Designing a nanobody against a DUF7793 domain-containing protein

This site on a DUF7793 domain-containing protein from Bacteroidota poses a problem of mixed chemistry. Acidic and basic side chains lie among leucines and neutral polar groups, spread over helix, strand and loop. A binder must cover the greasy patches while compensating any polar group it takes away from water. The structures and changes in binding described here are all computed, and none has been measured.

Target sequence: MKNFETEAYTMAINDDLLIEFKVKKNVKLQAKDIWESRDQSVNYMPGKKFFVLFEVDENFDVSVDARRAGASEEYSRHVAAVALCSNRLHEKIIGNLFLKINNPIVPTRFFDDRESAITWLKLQQTK

Starting nanobody: QVQLVESGGALVQPGGSLRLSCAASGFGGGIKIARWYRQAPGKEREWVAGMAVKDGITSYEDSVKGRFTISRDDARNTVYLQMNSLKPEDTAVYYCNVLGRHWYWGQGTQVTVSS

The two are predicted to dock like this:
Amino acid sequence: MKNFETEAYTMAINDDLLIEFKVKKNVKLQAKDIWESRDQSVNYMPGKKFFVLFEVDENFDVSVDARRAGASEEYSRHVAAVALCSNRLHEKIIGNLFLKINNPIVPTRFFDDRESAITWLKLQQTK
Amino acid sequence: QVQLVESGGALVQPGGSLRLSCAASGFGGGIKIARWYRQAPGKEREWVAGMAVKDGITSYEDSVKGRFTISRDDARNTVYLQMNSLKPEDTAVYYCNVLGRHWYWGQGTQVTVSS
């Protein structure tokens, strides 16, 4: 297990390929954050695809380029599935818009509680 | 030096049962994820069952639900597939696919269901 932290997020990389990625409050997530997190994951466990829990809060903000990065073919080479997780009302807006606008290449699903998101990611690990 | 060895494949009559084993040797840190696939003659390999080992979460392909059970024995570093109520359609080579430090495939074990 490896932990990594920036001013924008925290990330835990687990040995079963689960990544817990949590965006910090009052941060606008940029494409560089997506690619930096990918690079840390690949450096820690080369040649693997990860199952990403992406946790945000009600004030989550993300650039257009970051959304495109997360939905891109290049990102999909290192990620097997993404669970978007928030326990607040903006979860409906962010999750639905992300899925409809970006049409992510990897299996991606929205959740309003952390345990359901983790359970779904674990189910993706079995497939 | 990591090895995966499947065993337990046999010829069995319809309605019978078999237990497949996937024994891992040379693994540091144990099995993290286990999956079973099968490949029937002339068909593509298909996913059958899987387990997220730490959490005990399992899933199954629809045609085997209720008949097949994936399980593990941590002490032996072994994953099992219990197959009950076998049908001719279950005839295939069965492969285990396991995450330790890397993803590993076994060589396969033949299951034949025929009267």
């Amino acid at each position: 297990m490896k932990n990594f932290e920036t001013e924008a997020y925290t990330m835990a990389i687990n040995d079963d390929l689960l990544i817990e990625f949590k965006v910090k409050k009052n941060v606008k997530l940029q494409a560089k954050d997506i690619w930096e997190s990918r690079d840390q994951s690949v450096n820690y466990m080369p040649g693997k695809k990860f199952f990403v829990l992406f946790e945000v809060d009600e004030n989550f903000d993300v650039s257009v380029d970051a959304r495109r990065a997360g939905a891109s073919e290049e990102y999909s080479r290192h990620v097997a599935a993404v669970a978007l997780c928030s326990n607040r009302l903006h979860e409906k807006i962010i999750g639905n818009l992300f899925l409809k606008i970006n049409n992510p290449i990897v299996p991606t699903r929205f959740f309003d509680d952390r345990e359901s998101a983790i359970t779904w990611l674990k189910l993706q690990q079995t497939k | 030096q990591v090895q995966l060895v499947e065993s337990g494949g046999a010829l069995v009559q319809p309605g019978g049962s078999l237990r497949l084993s996937c024994a891992a040797s040379g693994f540091g840190g144990g099995i993290k994820i286990a999956r079973w696939y099968r490949q029937a003659p002339g068909k593509e390999r298909e996913w059958v069952a899987g387990m997220a080992v730490k959490d005990g979460i399992t899933s199954y392909e629809d045609s085997v639900k209720g008949r097949f059970t994936i399980s593990r024995d941590d002490a032996r570093n072994t994953v099992y597939l219990q197959m009950n109520s076998l049908k001719p359609e279950d005839t295939a080579v069965y492969y285990c696919n396991v995450l330790g430090r890397h993803w590993y495939w076994g060589q396969g074990t033949q299951v034949t269901v025929s009267s």

Both chains are numbered sequentially, without an antibody numbering scheme. Each trial is compared with the incumbent, the best design so far, and replacements are always in the binder.

What does G50A do in CDR2? It brings a large predicted loss. The glycine only grazes target T126, yet with alanine no reliable binding pose emerges. One inference is that even a methyl group is too much here.

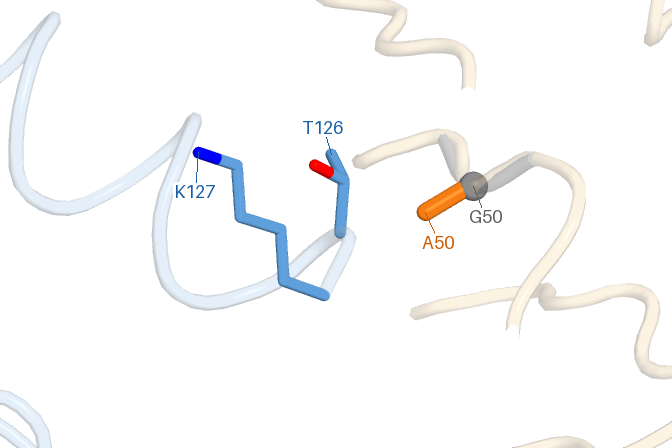
G50A near target T126 and K127, overlaid on the earlier pose, with the old side chain gray, the new one orange and target residues blue. These views use one predicted model apiece and draw its polar contacts as dashes; only those that persist from model to model count as bonds in the text.

How does I33H+W103M fare? Predicted binding is sharply reduced. In CDR1, I33 rests against target Q125, while W103 in CDR3 covers target L17 and K48. The variant has no dependable pose. Either the more polar histidine or the loss of the broad aromatic ring could be responsible.

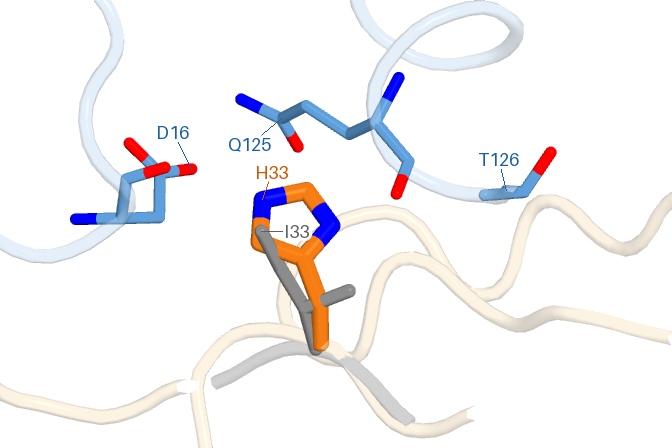
I33H overlaid on the earlier pose, with target D16, Q125 and T126.

What follows from A52S in CDR2? Predicted affinity decreases. Serine lies against target K122 just as alanine does, and binder Y37 even gains a hydrogen bond to the backbone of target K127. The contacts do not explain the loss.

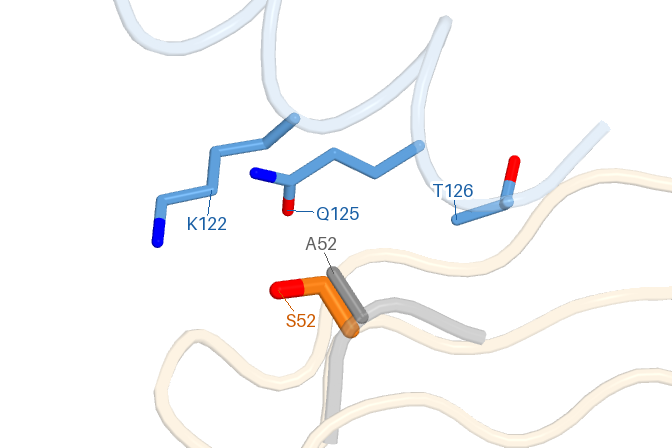
A52S with target K122, Q125 and T126.

What is the effect of R101D in CDR3? The predicted effect is negative. Both arginine and aspartate only brush target K48, so the new acid gains no salt bridge. Why it does worse is unclear.

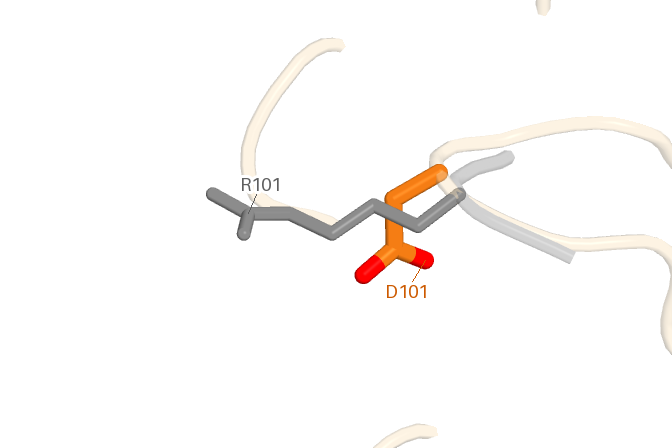
R101D, with no target residue close enough to be drawn.

What happens with A52D+L99I? Predicted affinity falls steeply. A52 sits against target K122, and L99 in CDR3 against target D16 and L17, but the variant cannot be placed with confidence. Aspartate may be too polar for position 52, as serine may be, or isoleucine's branching may fit poorly.

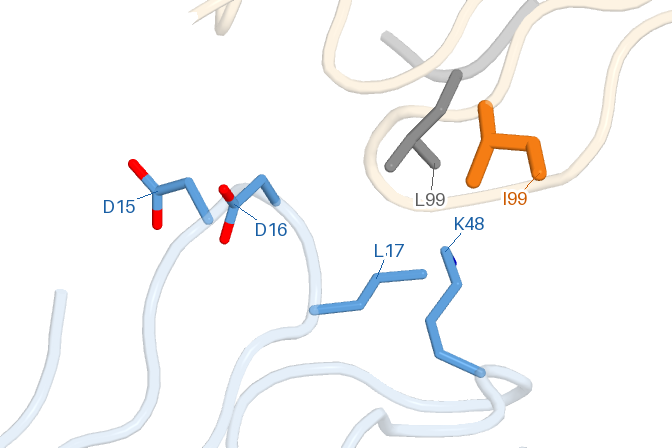
L99I overlaid on the earlier pose, with target D15, D16, L17 and K48.

How does binding respond to D55S in CDR2? There is a large predicted loss. D55 lies along target K122 and forms a salt bridge with it. Neutral serine cannot supply that charge pairing, which probably explains why no convincing pose remains.

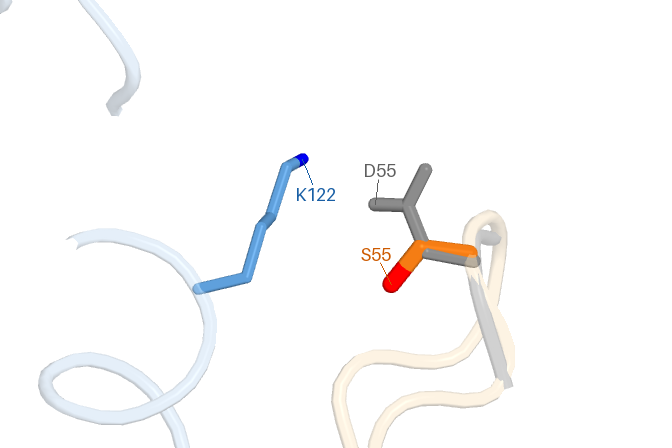
D55S overlaid on the earlier pose, with target K122.

What comes of G50V+L99F? The predicted effect is strongly negative. Bulk is added both beside target T126 and over target D16 and L17, and the pose becomes uncertain. Crowding at position 50 would agree with G50A, but the phenylalanine's share is unknown.

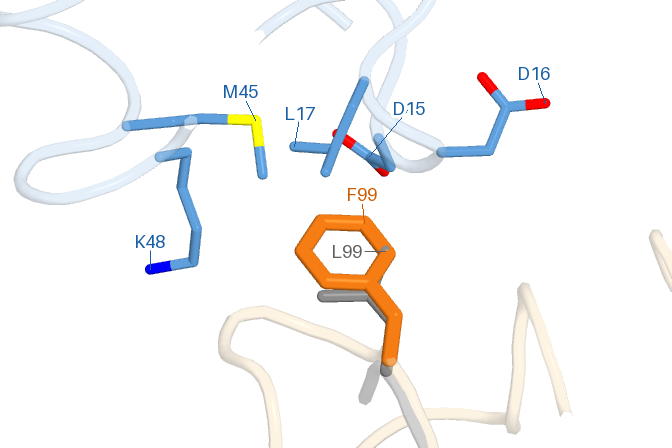
L99F overlaid on the earlier pose, with target D15, D16, L17, M45 and K48.

What does S59T do in CDR2? Predicted binding is greatly reduced. S59 hydrogen-bonds to target T126. Threonine retains a hydroxyl yet yields no trustworthy pose, suggesting that its extra methyl crowds the site or misdirects that hydroxyl.

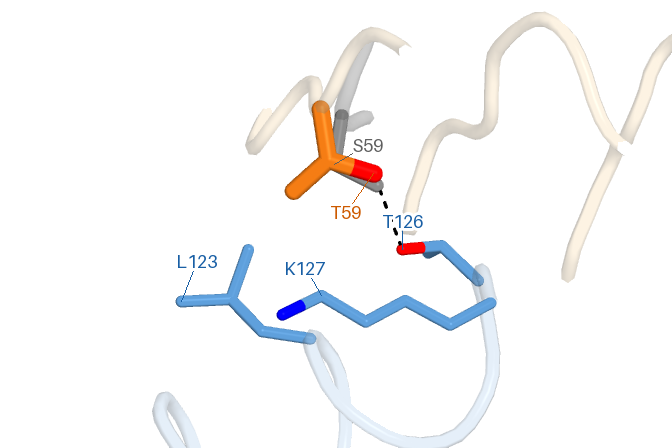
S59T with target L123, T126 and K127.

How does L99R+R101D compare? It gives a large predicted loss, with no settled pose. Arginine could in principle pair with target D16, but it removes the leucine that also covers target L17. R101D is unfavorable alone, so the arginine cannot take all the blame.

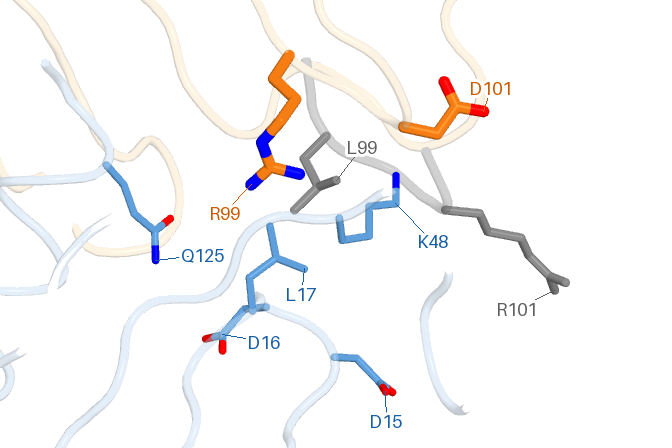
L99R+R101D with target D15, D16, L17, K48 and Q125.

What results from G50N? Predicted affinity drops sharply. Asparagine offers hydrogen-bonding groups where glycine scarcely reaches target T126, but no reliable pose is found. Since both a methyl and an amide do badly, space seems to matter more than polarity.

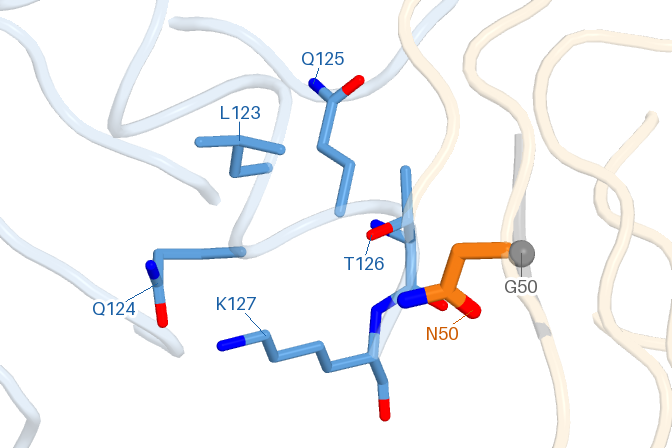
G50N overlaid on the earlier pose, with target L123 through K127.

What happens with R35E+G50Q? Predicted binding is much reduced, and the pose is unresolved. R35 in CDR1 hydrogen-bonds to the backbone of target Q125 and lies against target K127. Glutamate cannot donate such a bond, though the glutamine filling position 50 might be enough to explain the result.

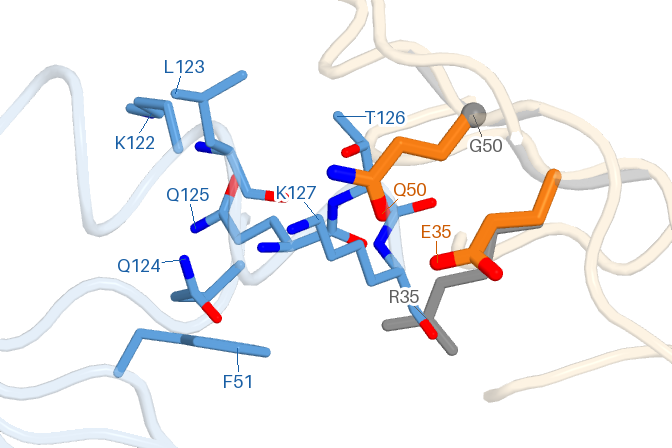
R35E+G50Q overlaid on the earlier pose, with target F51 and K122 through K127.

What is the effect of H102E in CDR3? Predicted binding is improved. Histidine makes only glancing contact with target K48, whereas glutamate forms a salt bridge with it, the likely source of the gain. This variant becomes the incumbent, and E102 is carried forward.

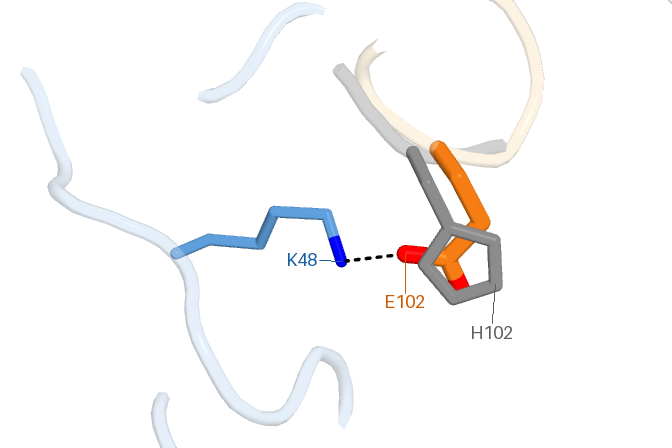
H102E with target K48.

How does I33P fare in CDR1? There is a large predicted loss. Proline keeps the contact with target Q125 and adds target L17, but the pose shifts. Binder R35 moves its hydrogen bond from the Q125 backbone to that of Q124, binder A52 trades K122 for Q125, and binder K32 leaves D16. A new backbone hydrogen bond from binder G29 to target K48 evidently does not compensate. Proline's rigid ring may reshape the loop.

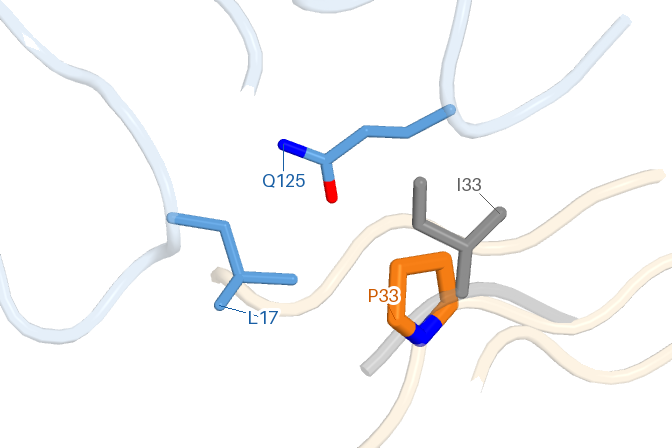
I33P with target L17 and Q125, the old binder overlaid on the new pose.

What follows from I57L+L99E? The predicted effect is strongly negative, with no dependable pose. I57 in CDR2 fits against target T119, K122 and L123, and leucine changes that shape. Glutamate at 99 would put an acid beside target D16 and nonpolar L17. Either could be costly.

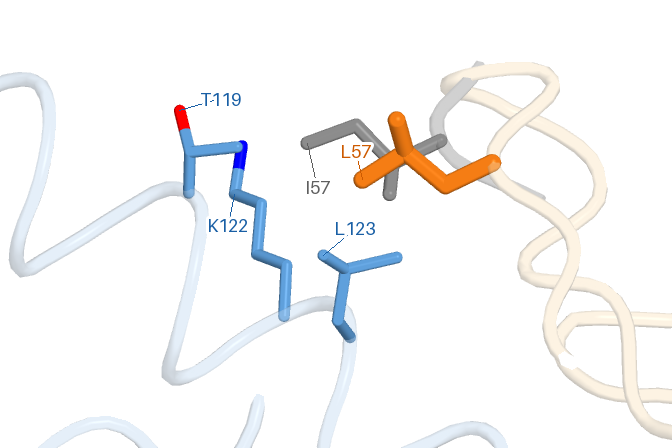
I57L with target T119, K122 and L123.

What does K32L+R101E do? Predicted affinity increases. In CDR1, leucine lies against target D15 as well as D16, which the lysine contacts without a salt bridge. E101, like the arginine, only skims target K48, and binder I57 loses touch with target T119. Broader packing may help, but neither replacement can be credited separately. Both join E102 in the new incumbent.

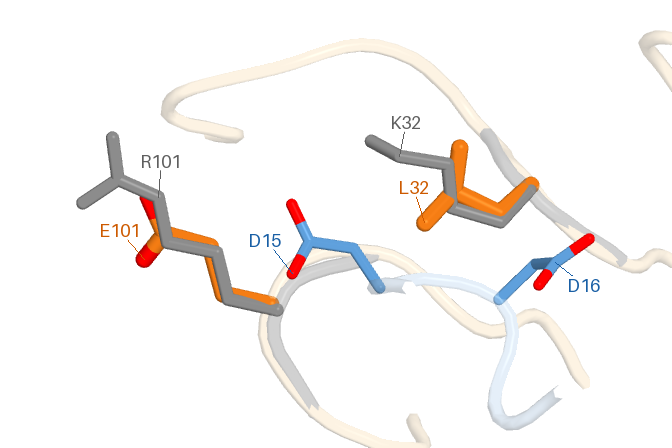
K32L+R101E with target D15 and D16.

What comes of R35G+L99N? Predicted binding is severely reduced, and the binder has no clear placement. Glycine gives up the arginine's hydrogen bond to the target Q125 backbone and its contacts with T126 and K127. Asparagine brings a polar group toward target L17. Their separate costs are unknown.

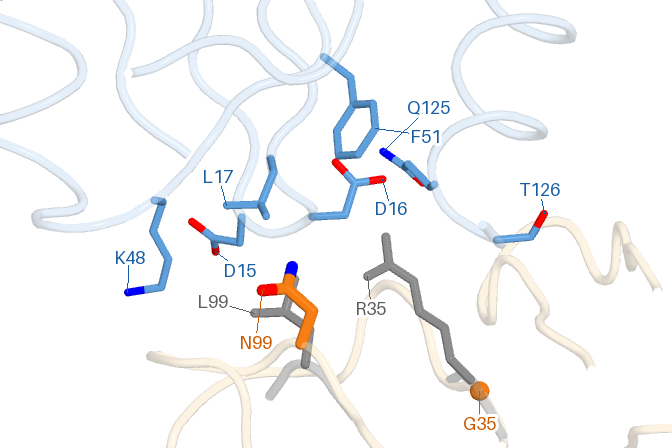
R35G+L99N overlaid on the earlier pose, with target D15, D16, L17, K48, F51, Q125 and T126.

How does binding respond to D55L? A large predicted loss follows. In the incumbent, D55 pairs with target K122 but also sits near the like charge of target D16. Leucine removes both interactions and leaves no reliable pose. Together with D55S, this suggests the salt bridge outweighs any repulsion.

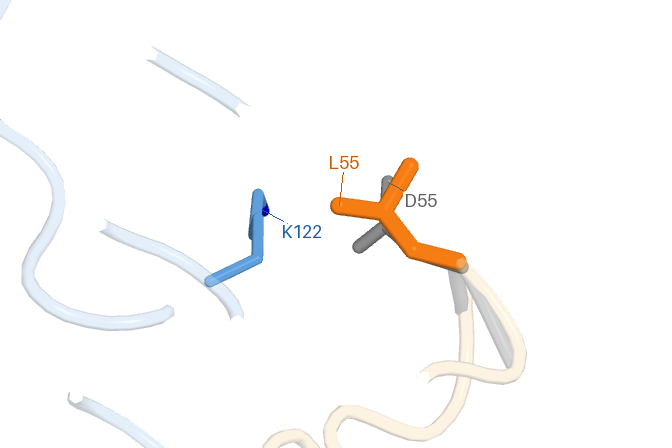
D55L overlaid on the earlier pose, with target K122.

The best design overall carries K32L+R101E+H102E. It shows a large predicted gain over the start, although its modelled interface is only moderately confident.

Final nanobody: QVQLVESGGALVQPGGSLRLSCAASGFGGGILIARWYRQAPGKEREWVAGMAVKDGITSYEDSVKGRFTISRDDARNTVYLQMNSLKPEDTAVYYCNVLGEEWYWGQGTQVTVSS

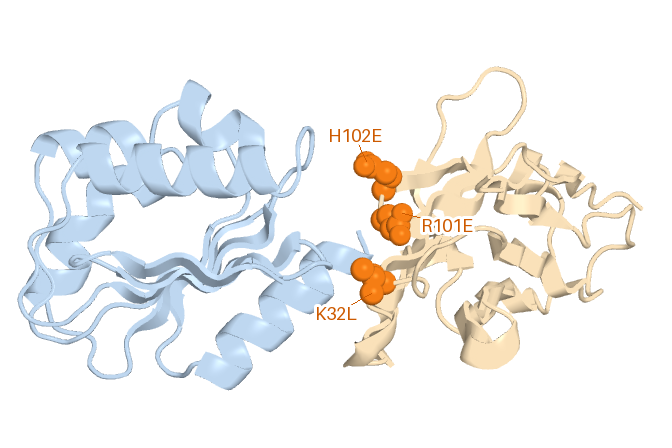
The final complex, with the target pale blue, the binder pale orange and side chains that differ from the start as orange spheres.

The predictions favor acids that actually reach the target's lysines: binder D55 for K122 and E102 for K48. Mere proximity, as with aspartate at 101, is not enough. Along target Q125 to K127, they favor a close fit, with isoleucine at binder position 33, glycine at 50 and serine at 59. Binder R35 and framework W47 add hydrogen bonds to the target backbone there.

Nonpolar packing completes the modelled interface, with binder A52 on target K122, I57 on K122 and L123, L99 and W103 around L17, and L32 against D15 and D16. Positions 32, 35, 57, 99 and 103 change only in pairs and W47 is untested, so their exact needs are less certain. The predictions argue against any side chain at 50, a polar one at 52, a neutral one at 55, threonine at 59 and proline at 33.